Scientist: This site on an N-acetyltransferase from Bacillaceae sets a greasy helix face among charged side chains and loops. How does an antibody Fv cover the hydrophobic part while satisfying the polar groups around it?

The target is: MLFAQSEEKIRIEAYTRHDNAMRKVFTRCNFQKEGYLRHSWENDDGTVDNSLIYAIIRKDWEQKTKTPVKIDGVPY

The starting Fv, numbered sequentially along each chain, is: VH: DVQLQESGPSLVKPSQTLSLTCSVTGDSITNHFWSWIRKFPGNRLEYMGYVLLPDITVYNPSLKSRISITRDTSKNQYYLDLNSVTTEDTATYYCANFFLDYWGQGTLVTVSA VL: DIVLTQSPATLSVTPGNSVSLSCRASQSISKYLHWYQQKSHESPRLLIKFASQSVSGIPSRFSGSGSGTDFTLSINSVETEDFGMYFCQQSHSEHLTFGGGTKLEIK

Here is the predicted structure of the unmutated complex.
């Protein structure tokens, strides 16, 4: 299981380049989208793409809960 | 300069398990997501499945009861197990990253009595 | 499953001419369509990602267009080294699928 290999690990995070399949899989596995990283991926032709960061915390994995990502509630 | 190399048997008998290894060099397997693809006689490609993280895998529904994809970070390898093979599983098997921009050379596996 | 239908199944072309290869999806896949070339006795090679994005090391004569359900791979001034199989592949759904392929051959 995701946290079985290390008792000290409290979160696992992953980055994706907008592939819809990966976003669906991470969402199904109770990962939450924690960021939209503008111009975070430079392609070989010099163009740039955005990426997303998904993460799961140990609490939510073990307890099957969904701790809120409170970014919209933080002023400035 | 990520490089992938398939290894395993070239001949498997019906009803046995086909087991293949993909050895990855040039980067850690933890920096990518990994896939298995096969090409049947007649040039049809089939996406077999992929592994994103330990215990996070996605399998082709037609293979779901028979397929397992796992990885071993200490050996920098990932694996395909396909159970209960038939002659219809005869194909060239490729390992590749999820984005399919790094491919192994492919290995032909024949399922024959 | 998302079905990708490639047409034509075989395309014969004289080197120097330009061609277009079609891939149609059974439902909208937005831009999540990728193109691959496979020559005889070689592994597939990524040509175009996300419908229209270039890939390092791929000749500029290859380009992609489309969104939603209809996608096109264009090869400007076909060279003899371009003959072989071409596949589209989608990453919109969790179950990734390939098209049936188009064989590009010398006329």
């Amino acid at each position: 299981m995701l946290f079985a290999q290390s008792e000290e690990k409290i979160r696992i995070e992953a980055y994706t380049r907008h592939d819809n399949a990966m976003r669906k899989v991470f969402t199904r596995c109770n990962f939450q989208k924690e960021g939209y990283l503008r111009h975070s991926w430079e392609n070989d032709d010099g163009t740039v793409d955005n990426s997303l960061i998904y993460a799961i915390i140990r609490k939510d994995w073990e307890q099957k809960t969904k701790t809120p990502v409170k970014i919209d509630g933080v002023p400035y | 300069d990520v490089q992938l190399q398939e290894s395993g048997p070239s001949l498997v008998k019906p009803s046995q398990t086909l087991s293949l290894t993909c050895s990855v060099t040039g980067d850690s397997i933890t920096n990518h997501f990994w896939s298995w693809i096969r090409k049947f006689p007649g040039n049809r490609l089939e996406y077999m499945g992929y592994v994103l993280l330990p215990d996070i895998t996605v399998y082709n529904p037609s293979l779901k009861s028979r397929i397992s994809i796992t990885r071993d970070t200490s050996k920098n390898q990932y694996y395909l197990d396909l159970n209960s093979v038939t002659t219809e599983d005869t194909a060239t098997y490729y390992c590749a990253n999820f984005f399919l921009d790094y491919w192994g050379q492919g290995t032909l596996v024949t399922v024959s009595a | 499953d998302i079905v990708l239908t490639q047409s034509p199944a075989t395309l014969s072309v004289t080197p120097g001419n330009s061609v277009s290869l079609s891939c149609r999806a059974s439902q909208s896949i937005s831009k999540y369509l990728h193109w691959y070339q496979q020559k005889s006795h070689e592994s597939p090679r990524l040509l175009i990602k996300f419908a229209s994005q270039s890939v390092s090391g791929i000749p500029s004569r290859f380009s992609g267009s489309g969104s939603g359900t209809d996608f096109t791979l264009s090869i400007n001034s076909v060279e003899t080294e371009d003959f072989g199989m071409y596949f589209c592949q989608q990453s919109h759904s969790e179950h990734l699928t390939f098209g049936g392929g188009t064989k590009l051959e010398i006329k």

Colleague: All structures and outcomes here come from prediction, not measurement, so real binding may differ. At the start, VH lays hydrophobic side chains over target M22, V25, F26, C29 and F31, while VL meets the more polar stretch from H18 to R28. Each variant is compared with the parent, the best design so far.

Scientist: What does VL Y32E/S54G do?

Colleague: Predicted affinity decreases. In the parent, VL Y32 in CDR-L1 rests against target D19 and N20 and hydrogen-bonds to R23 and the H18 backbone, while VL S54 in CDR-L2 only grazes D45. The variant has no reliable pose. Trading a ring for a negative charge near D19 may hurt, but the substitutions aren't separated.

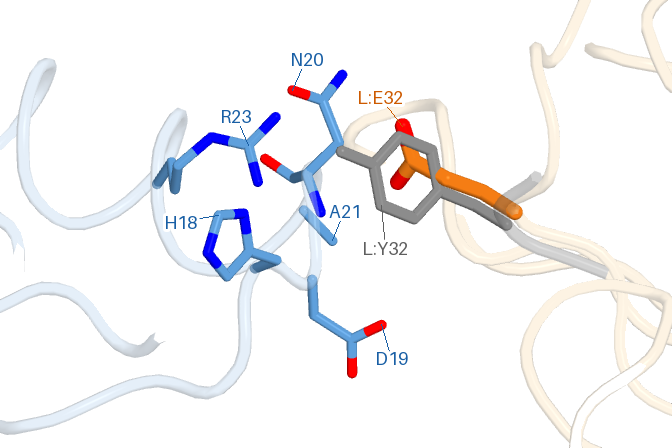
VL Y32E overlaid on the parent's pose near target H18, D19, N20 and R23, with the old side chain gray, the new one orange and target residues blue. In every panel, a dashed line is a polar contact in that particular model; only those that persist from model to model count as bonds in the text.

Scientist: And VL Y32N/H92F?

Colleague: It is predicted to bind more weakly. VL H92 in CDR-L3 hydrogen-bonds to target N20, and its backbone bonds to N20 and K24. Phenylalanine cannot make side-chain hydrogen bonds, and asparagine lacks the surface of the Y32 ring. Either could matter, but the complex is too uncertain to show new contacts.

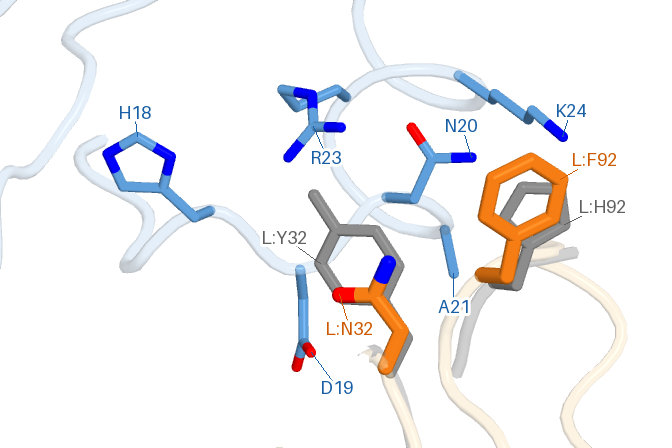
VL Y32N/H92F placed on the parent's pose beside target D19, N20, R23 and K24.

Scientist: What about VH P54L, in CDR-H2?

Colleague: That is expected to reduce affinity. The proline has no consistent target contact and the variant no dependable pose, so contacts don't explain it. Proline may shape the loop that presents VH L52, L53 and I56.

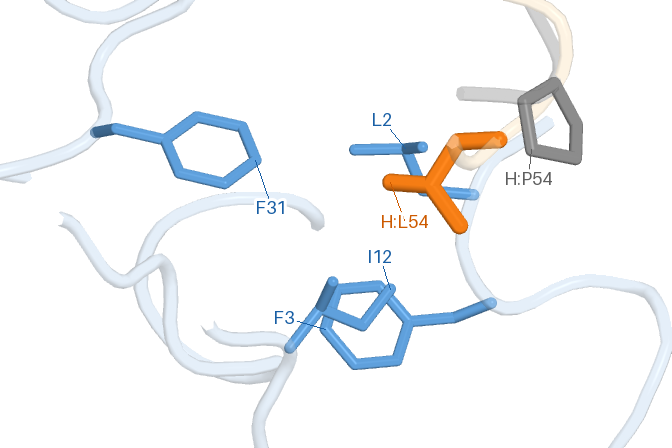
VH P54L overlaid on the parent's pose near target L2, F3, I12 and F31.

Scientist: How does VH F98Y, in CDR-H3, fare?

Colleague: Predicted affinity increases. The phenylalanine lies against target D19 and M22; tyrosine keeps both contacts and adds a hydrogen bond to D19. VH F99 and VL F50 lose touch with D19, but a ring with a polar tip seems well suited to this boundary between methionine and carboxylate. The variant becomes the parent.

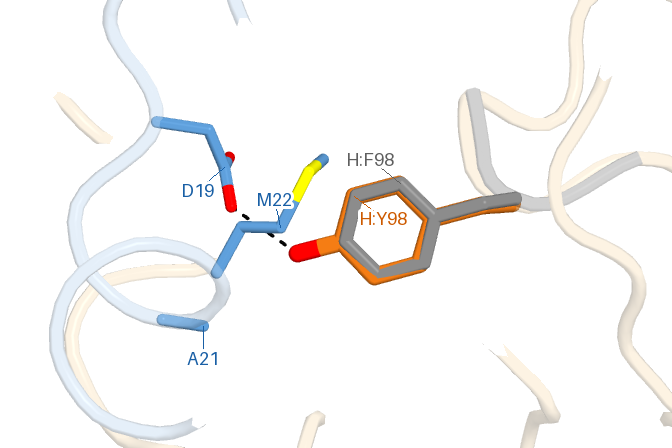
VH F98Y with target D19, A21 and M22.

Scientist: What happens with VH D101E and VL H92N together?

Colleague: The pair is predicted to bind much more tightly, and both carry forward. In CDR-H3, VH D101 has no lasting contact, whereas the longer glutamate reaches target R17 in a salt bridge. VL N92 keeps the backbone bonds to N20 and K24 and adds a hydrogen bond to N20 that the histidine lacks in this parent. Elsewhere, VH F33 gains contact with T16 and VL K49 pairs with D49, while contacts with L2, D44 and D45 are lost. Neither substitution can take sole credit.

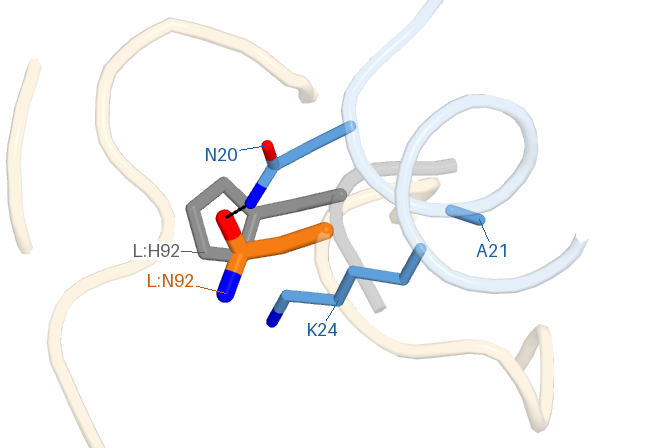
VL H92N with target N20, A21 and K24.

Scientist: And VH F33Y, in CDR-H1?

Colleague: Here predicted affinity decreases. VH F33 touches target T16 and M22. Tyrosine keeps M22 and hydrogen-bonds to the Y15 backbone, but gives up T16, and the salt bridge from VL K49 to D49 disappears. A new hydrogen bond apparently need not repay the packing it disturbs.

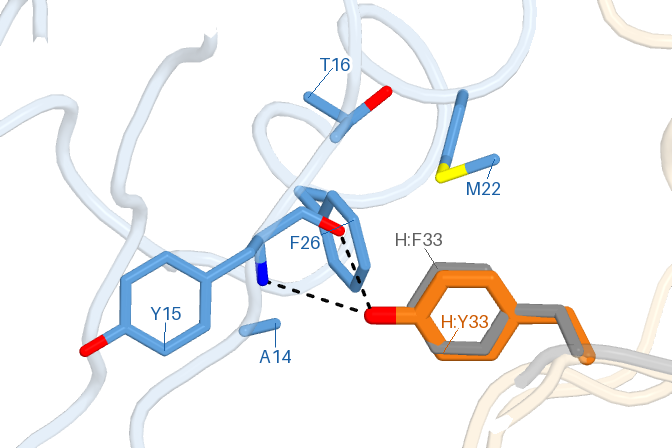
VH F33Y among target A14, Y15, T16, M22 and F26.

Scientist: What does VH I56R/E101D give?

Colleague: A large decrease in predicted affinity, with no trustworthy pose. VH I56 in CDR-H2 nestles against target L2, C29 and F31, a nonpolar setting that probably suits arginine poorly. Shortening VH E101 may also cost the R17 salt bridge, so the blame can't be divided.

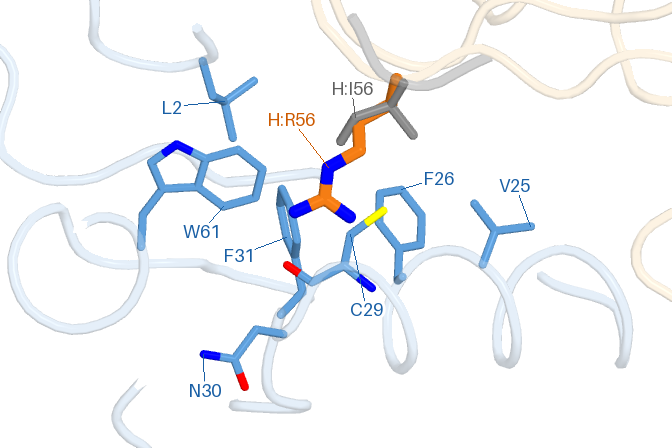
VH I56R placed on the parent's pose near target L2, V25, F26, C29 and F31.

Scientist: How about VH F99D/Y102N, both in CDR-H3?

Colleague: It is expected to reduce affinity. VH F99 lies against target R17 and M22; aspartate forms a salt bridge with R17 but abandons M22. Position 102 loses its glancing contact with D44, VH F33 leaves T16, and VL N92 loses its backbone bond to N20. The added charge pair seems not to offset these losses.

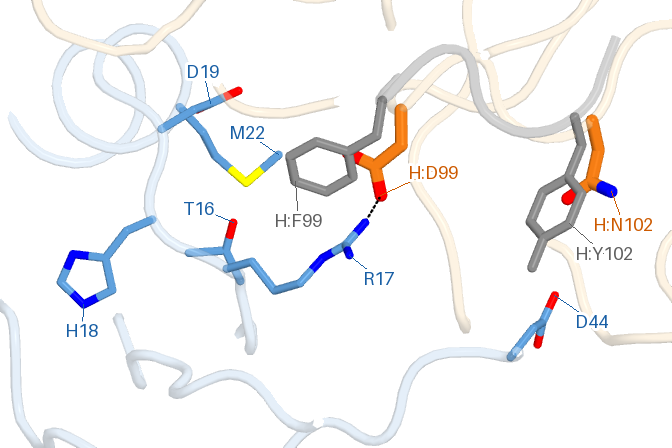
VH F99D/Y102N with target R17, D19, M22 and D44.

Scientist: And VL Y32D/S56T?

Colleague: This variant is predicted to bind far more weakly, and its pose is unresolved. In the parent, VL Y32 contacts target D19, N20 and R23, and VL S56 in CDR-L2 touches D45. Glutamate, asparagine and aspartate at 32 all accompany predicted losses, suggesting the ring matters, though each comes with another substitution.

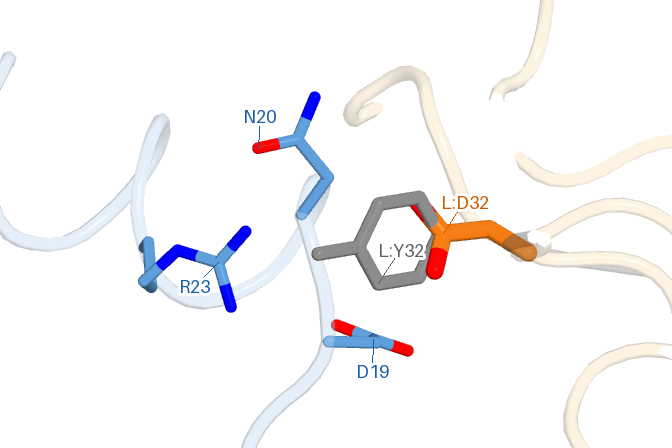
VL Y32D overlaid on the parent's pose beside target D19, N20 and R23.

Scientist: What does VL S91Y do in CDR-L3?

Colleague: Predicted affinity decreases sharply. The serine hydrogen-bonds to target D19, and its backbone pairs with those of N20 and A21. Tyrosine bonds to the H18 backbone instead, losing the hydrogen bonds to D19 and N20. The pose shifts, and VH F33, I56 and F99 lose T16, L2 and R17 respectively. The ring is probably too bulky for such a close approach.

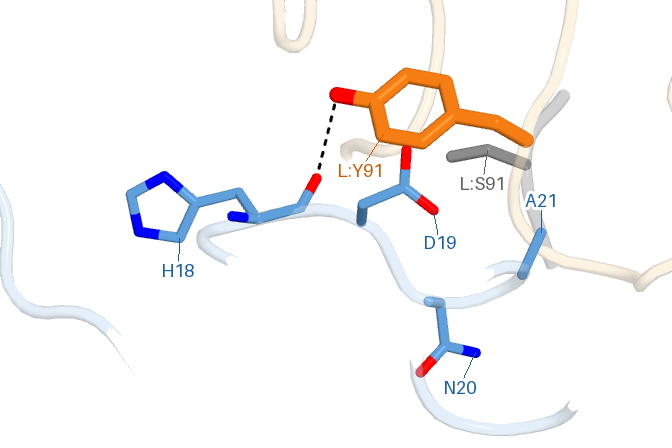
VL S91Y with target H18, D19, N20 and A21.

Scientist: And VL S91Y/E94Y?

Colleague: It too is expected to reduce affinity greatly, with no credible pose. VL E94 in CDR-L3 lies along target K24 and V25 and forms a salt bridge with R28, which tyrosine cannot do. Since S91Y is costly alone, this says little about position 94.

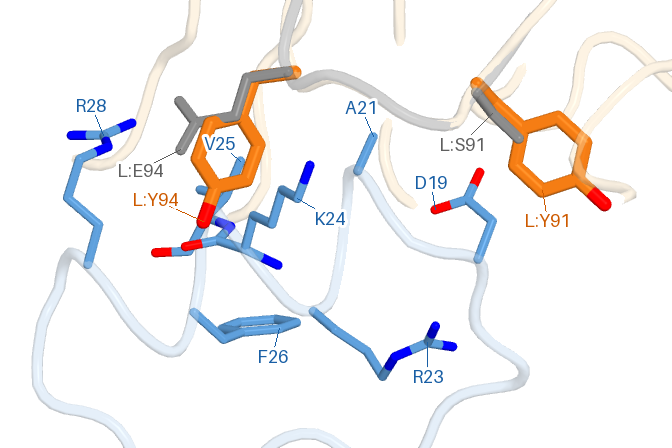
VL S91Y/E94Y placed on the parent's pose near target D19, A21, K24, V25 and R28.

Scientist: What about VH F99N?

Colleague: The prediction is weaker binding. Where phenylalanine covers target R17 and M22, asparagine merely brushes H18, and VH F33 again leaves T16. This single substitution suggests that the ring's broad surface is useful.

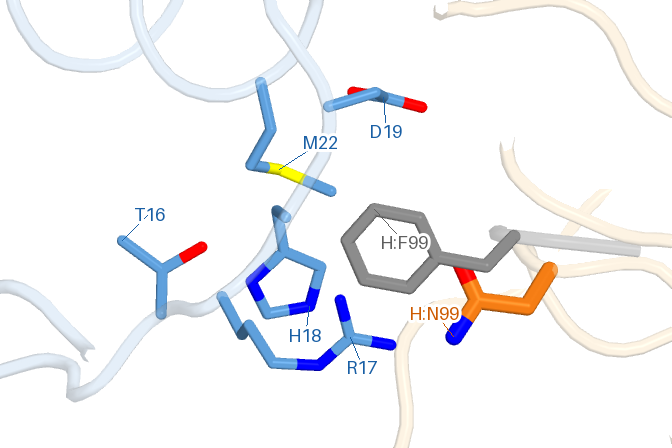
VH F99N with target T16, R17, H18, D19 and M22.

Scientist: And VH F99V with VL S56Q?

Colleague: Predicted affinity decreases. Valine makes no persistent contact, giving up target R17 and M22, while VL position 56 moves from D45 to D44. VL Q53 gains a hydrogen bond to D49, but the salt bridges from VH E101 to R17 and VL K49 to D49 go. Hydrophobicity without reach seems insufficient at 99, though S56Q may contribute.

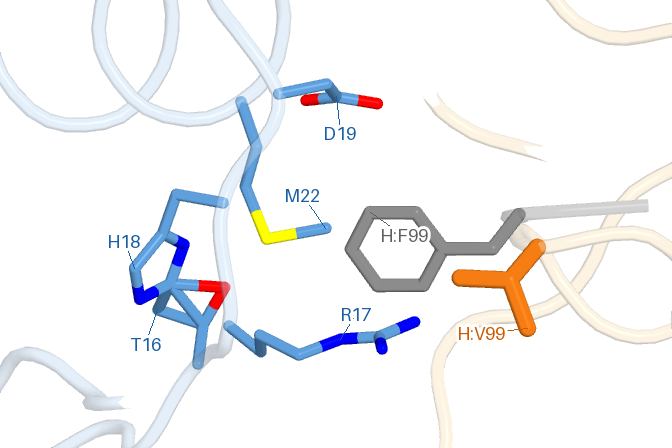
VH F99V with target T16, R17, H18, D19 and M22.

Scientist: How does VL E94I fare?

Colleague: It is predicted to bind much more weakly. Isoleucine might still touch target K24 and V25, but cannot replace glutamate's salt bridge with R28. No pose is convincing, so the importance of that charge is an inference, though here the substitution stands alone.

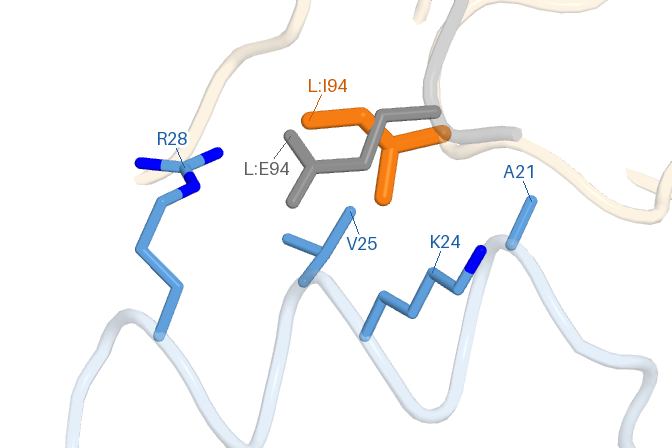
VL E94I overlaid on the parent's pose near target A21, K24, V25 and R28.

Scientist: What happens with VH L52Y, in CDR-H2?

Colleague: Expect a large decrease in affinity. Leucine fits against target V25 and F26, and tyrosine keeps only F26. Its neighbors rearrange: VH F33 trades T16 for V25, and VH L53 trades F31 for L2. The salt bridge to D49 also goes. The larger, polar-tipped ring probably crowds this hydrophobic patch.

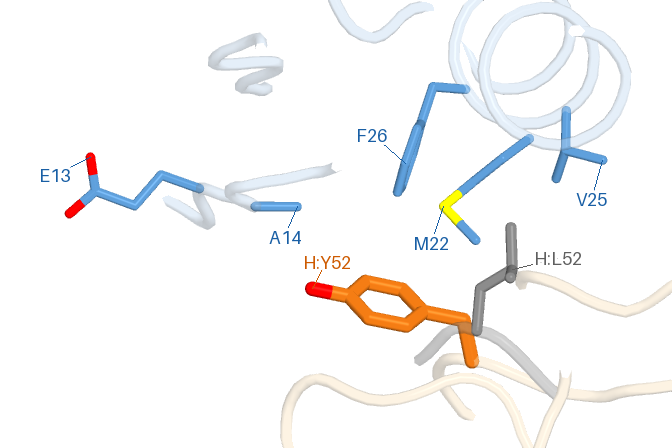
VH L52Y among target A14, M22, V25 and F26.

Scientist: And VH H32Q with VL S93V?

Colleague: That is expected to enhance affinity, and both are kept. In CDR-H1, glutamine skims target R17 and W41, where histidine has no stable contact. In CDR-L3, valine grazes A21 and K24 just as serine does. Elsewhere, VH F33 gains A14, VH F99 gains D19, and VL Y32 hydrogen-bonds to H18 instead of R23, while VL K49 and F50 lose D49 and D19. The direct contacts explain little, so the benefit may be indirect, from either substitution or both.

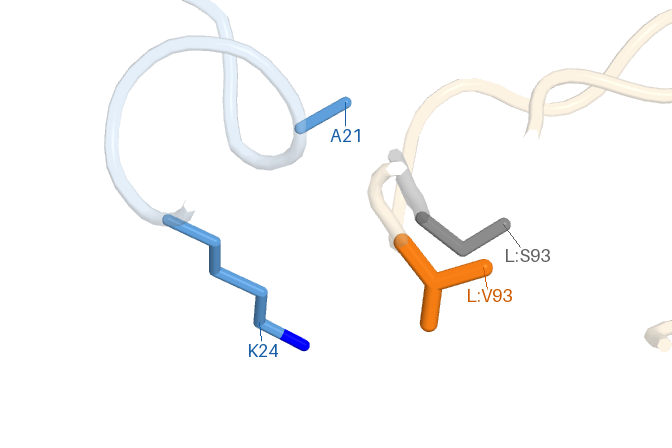
VL S93V beside target A21 and K24.

Scientist: What about VL N92I/E94Y?

Colleague: Predicted affinity decreases steeply, and the pose is uncertain. Isoleucine lacks the amide that suits VL N92 to hydrogen-bonding with target N20, and tyrosine lacks the charge that pairs VL E94 with R28. That fits the E94I result, but N92I isn't isolated.

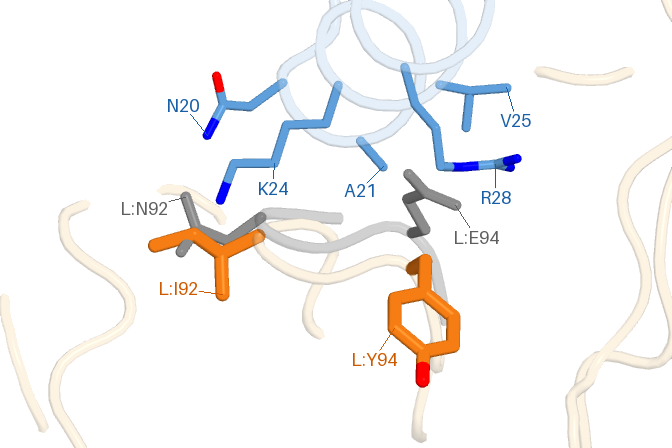
VL N92I/E94Y placed on the parent's pose near target N20, K24, V25 and R28.

Scientist: Which design comes out best overall?

Colleague: The one carrying VH H32Q/F98Y/D101E and VL H92N/S93V. It is predicted to bind much more tightly than the start, with a confidently modelled interface.

Its sequence is: VH: DVQLQESGPSLVKPSQTLSLTCSVTGDSITNQFWSWIRKFPGNRLEYMGYVLLPDITVYNPSLKSRISITRDTSKNQYYLDLNSVTTEDTATYYCANYFLEYWGQGTLVTVSA VL: DIVLTQSPATLSVTPGNSVSLSCRASQSISKYLHWYQQKSHESPRLLIKFASQSVSGIPSRFSGSGSGTDFTLSINSVETEDFGMYFCQQSNVEHLTFGGGTKLEIK

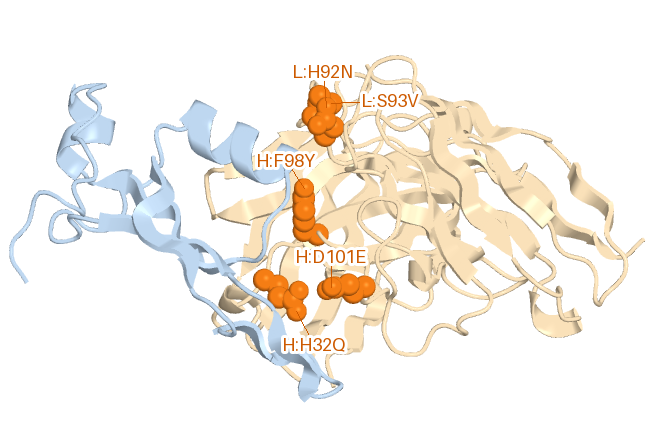
The whole final complex, with the target pale blue, the binder pale orange and side chains that differ from the start as orange spheres.

Scientist: So what does this target want from a binder?

Colleague: The predictions favor close-fitting nonpolar side chains over target M22, V25, F26, C29 and F31, supplied by VH F33, L52, L53, I56 and V58, with proline retained at VH 54. Around target R17 to N20 they favor rings: phenylalanine at VH 99, tyrosine at VH 98 to bond with D19, and probably tyrosine at VL 32.

At the polar edge, they favor glutamate at VL 94 for R28 and a small serine at VL 91 against D19 and the helix backbone. Glutamate at VH 101 for R17 and asparagine at VL 92 for N20 are supported as a pair, as are VH Q32 and VL V93.

They disfavor tyrosine at VH 33, VH 52 or VL 91, smaller residues at VH 99, removing the charge at VL 94 and, less certainly, adding one at VH 56. New polar contacts seem to help most when the existing packing survives.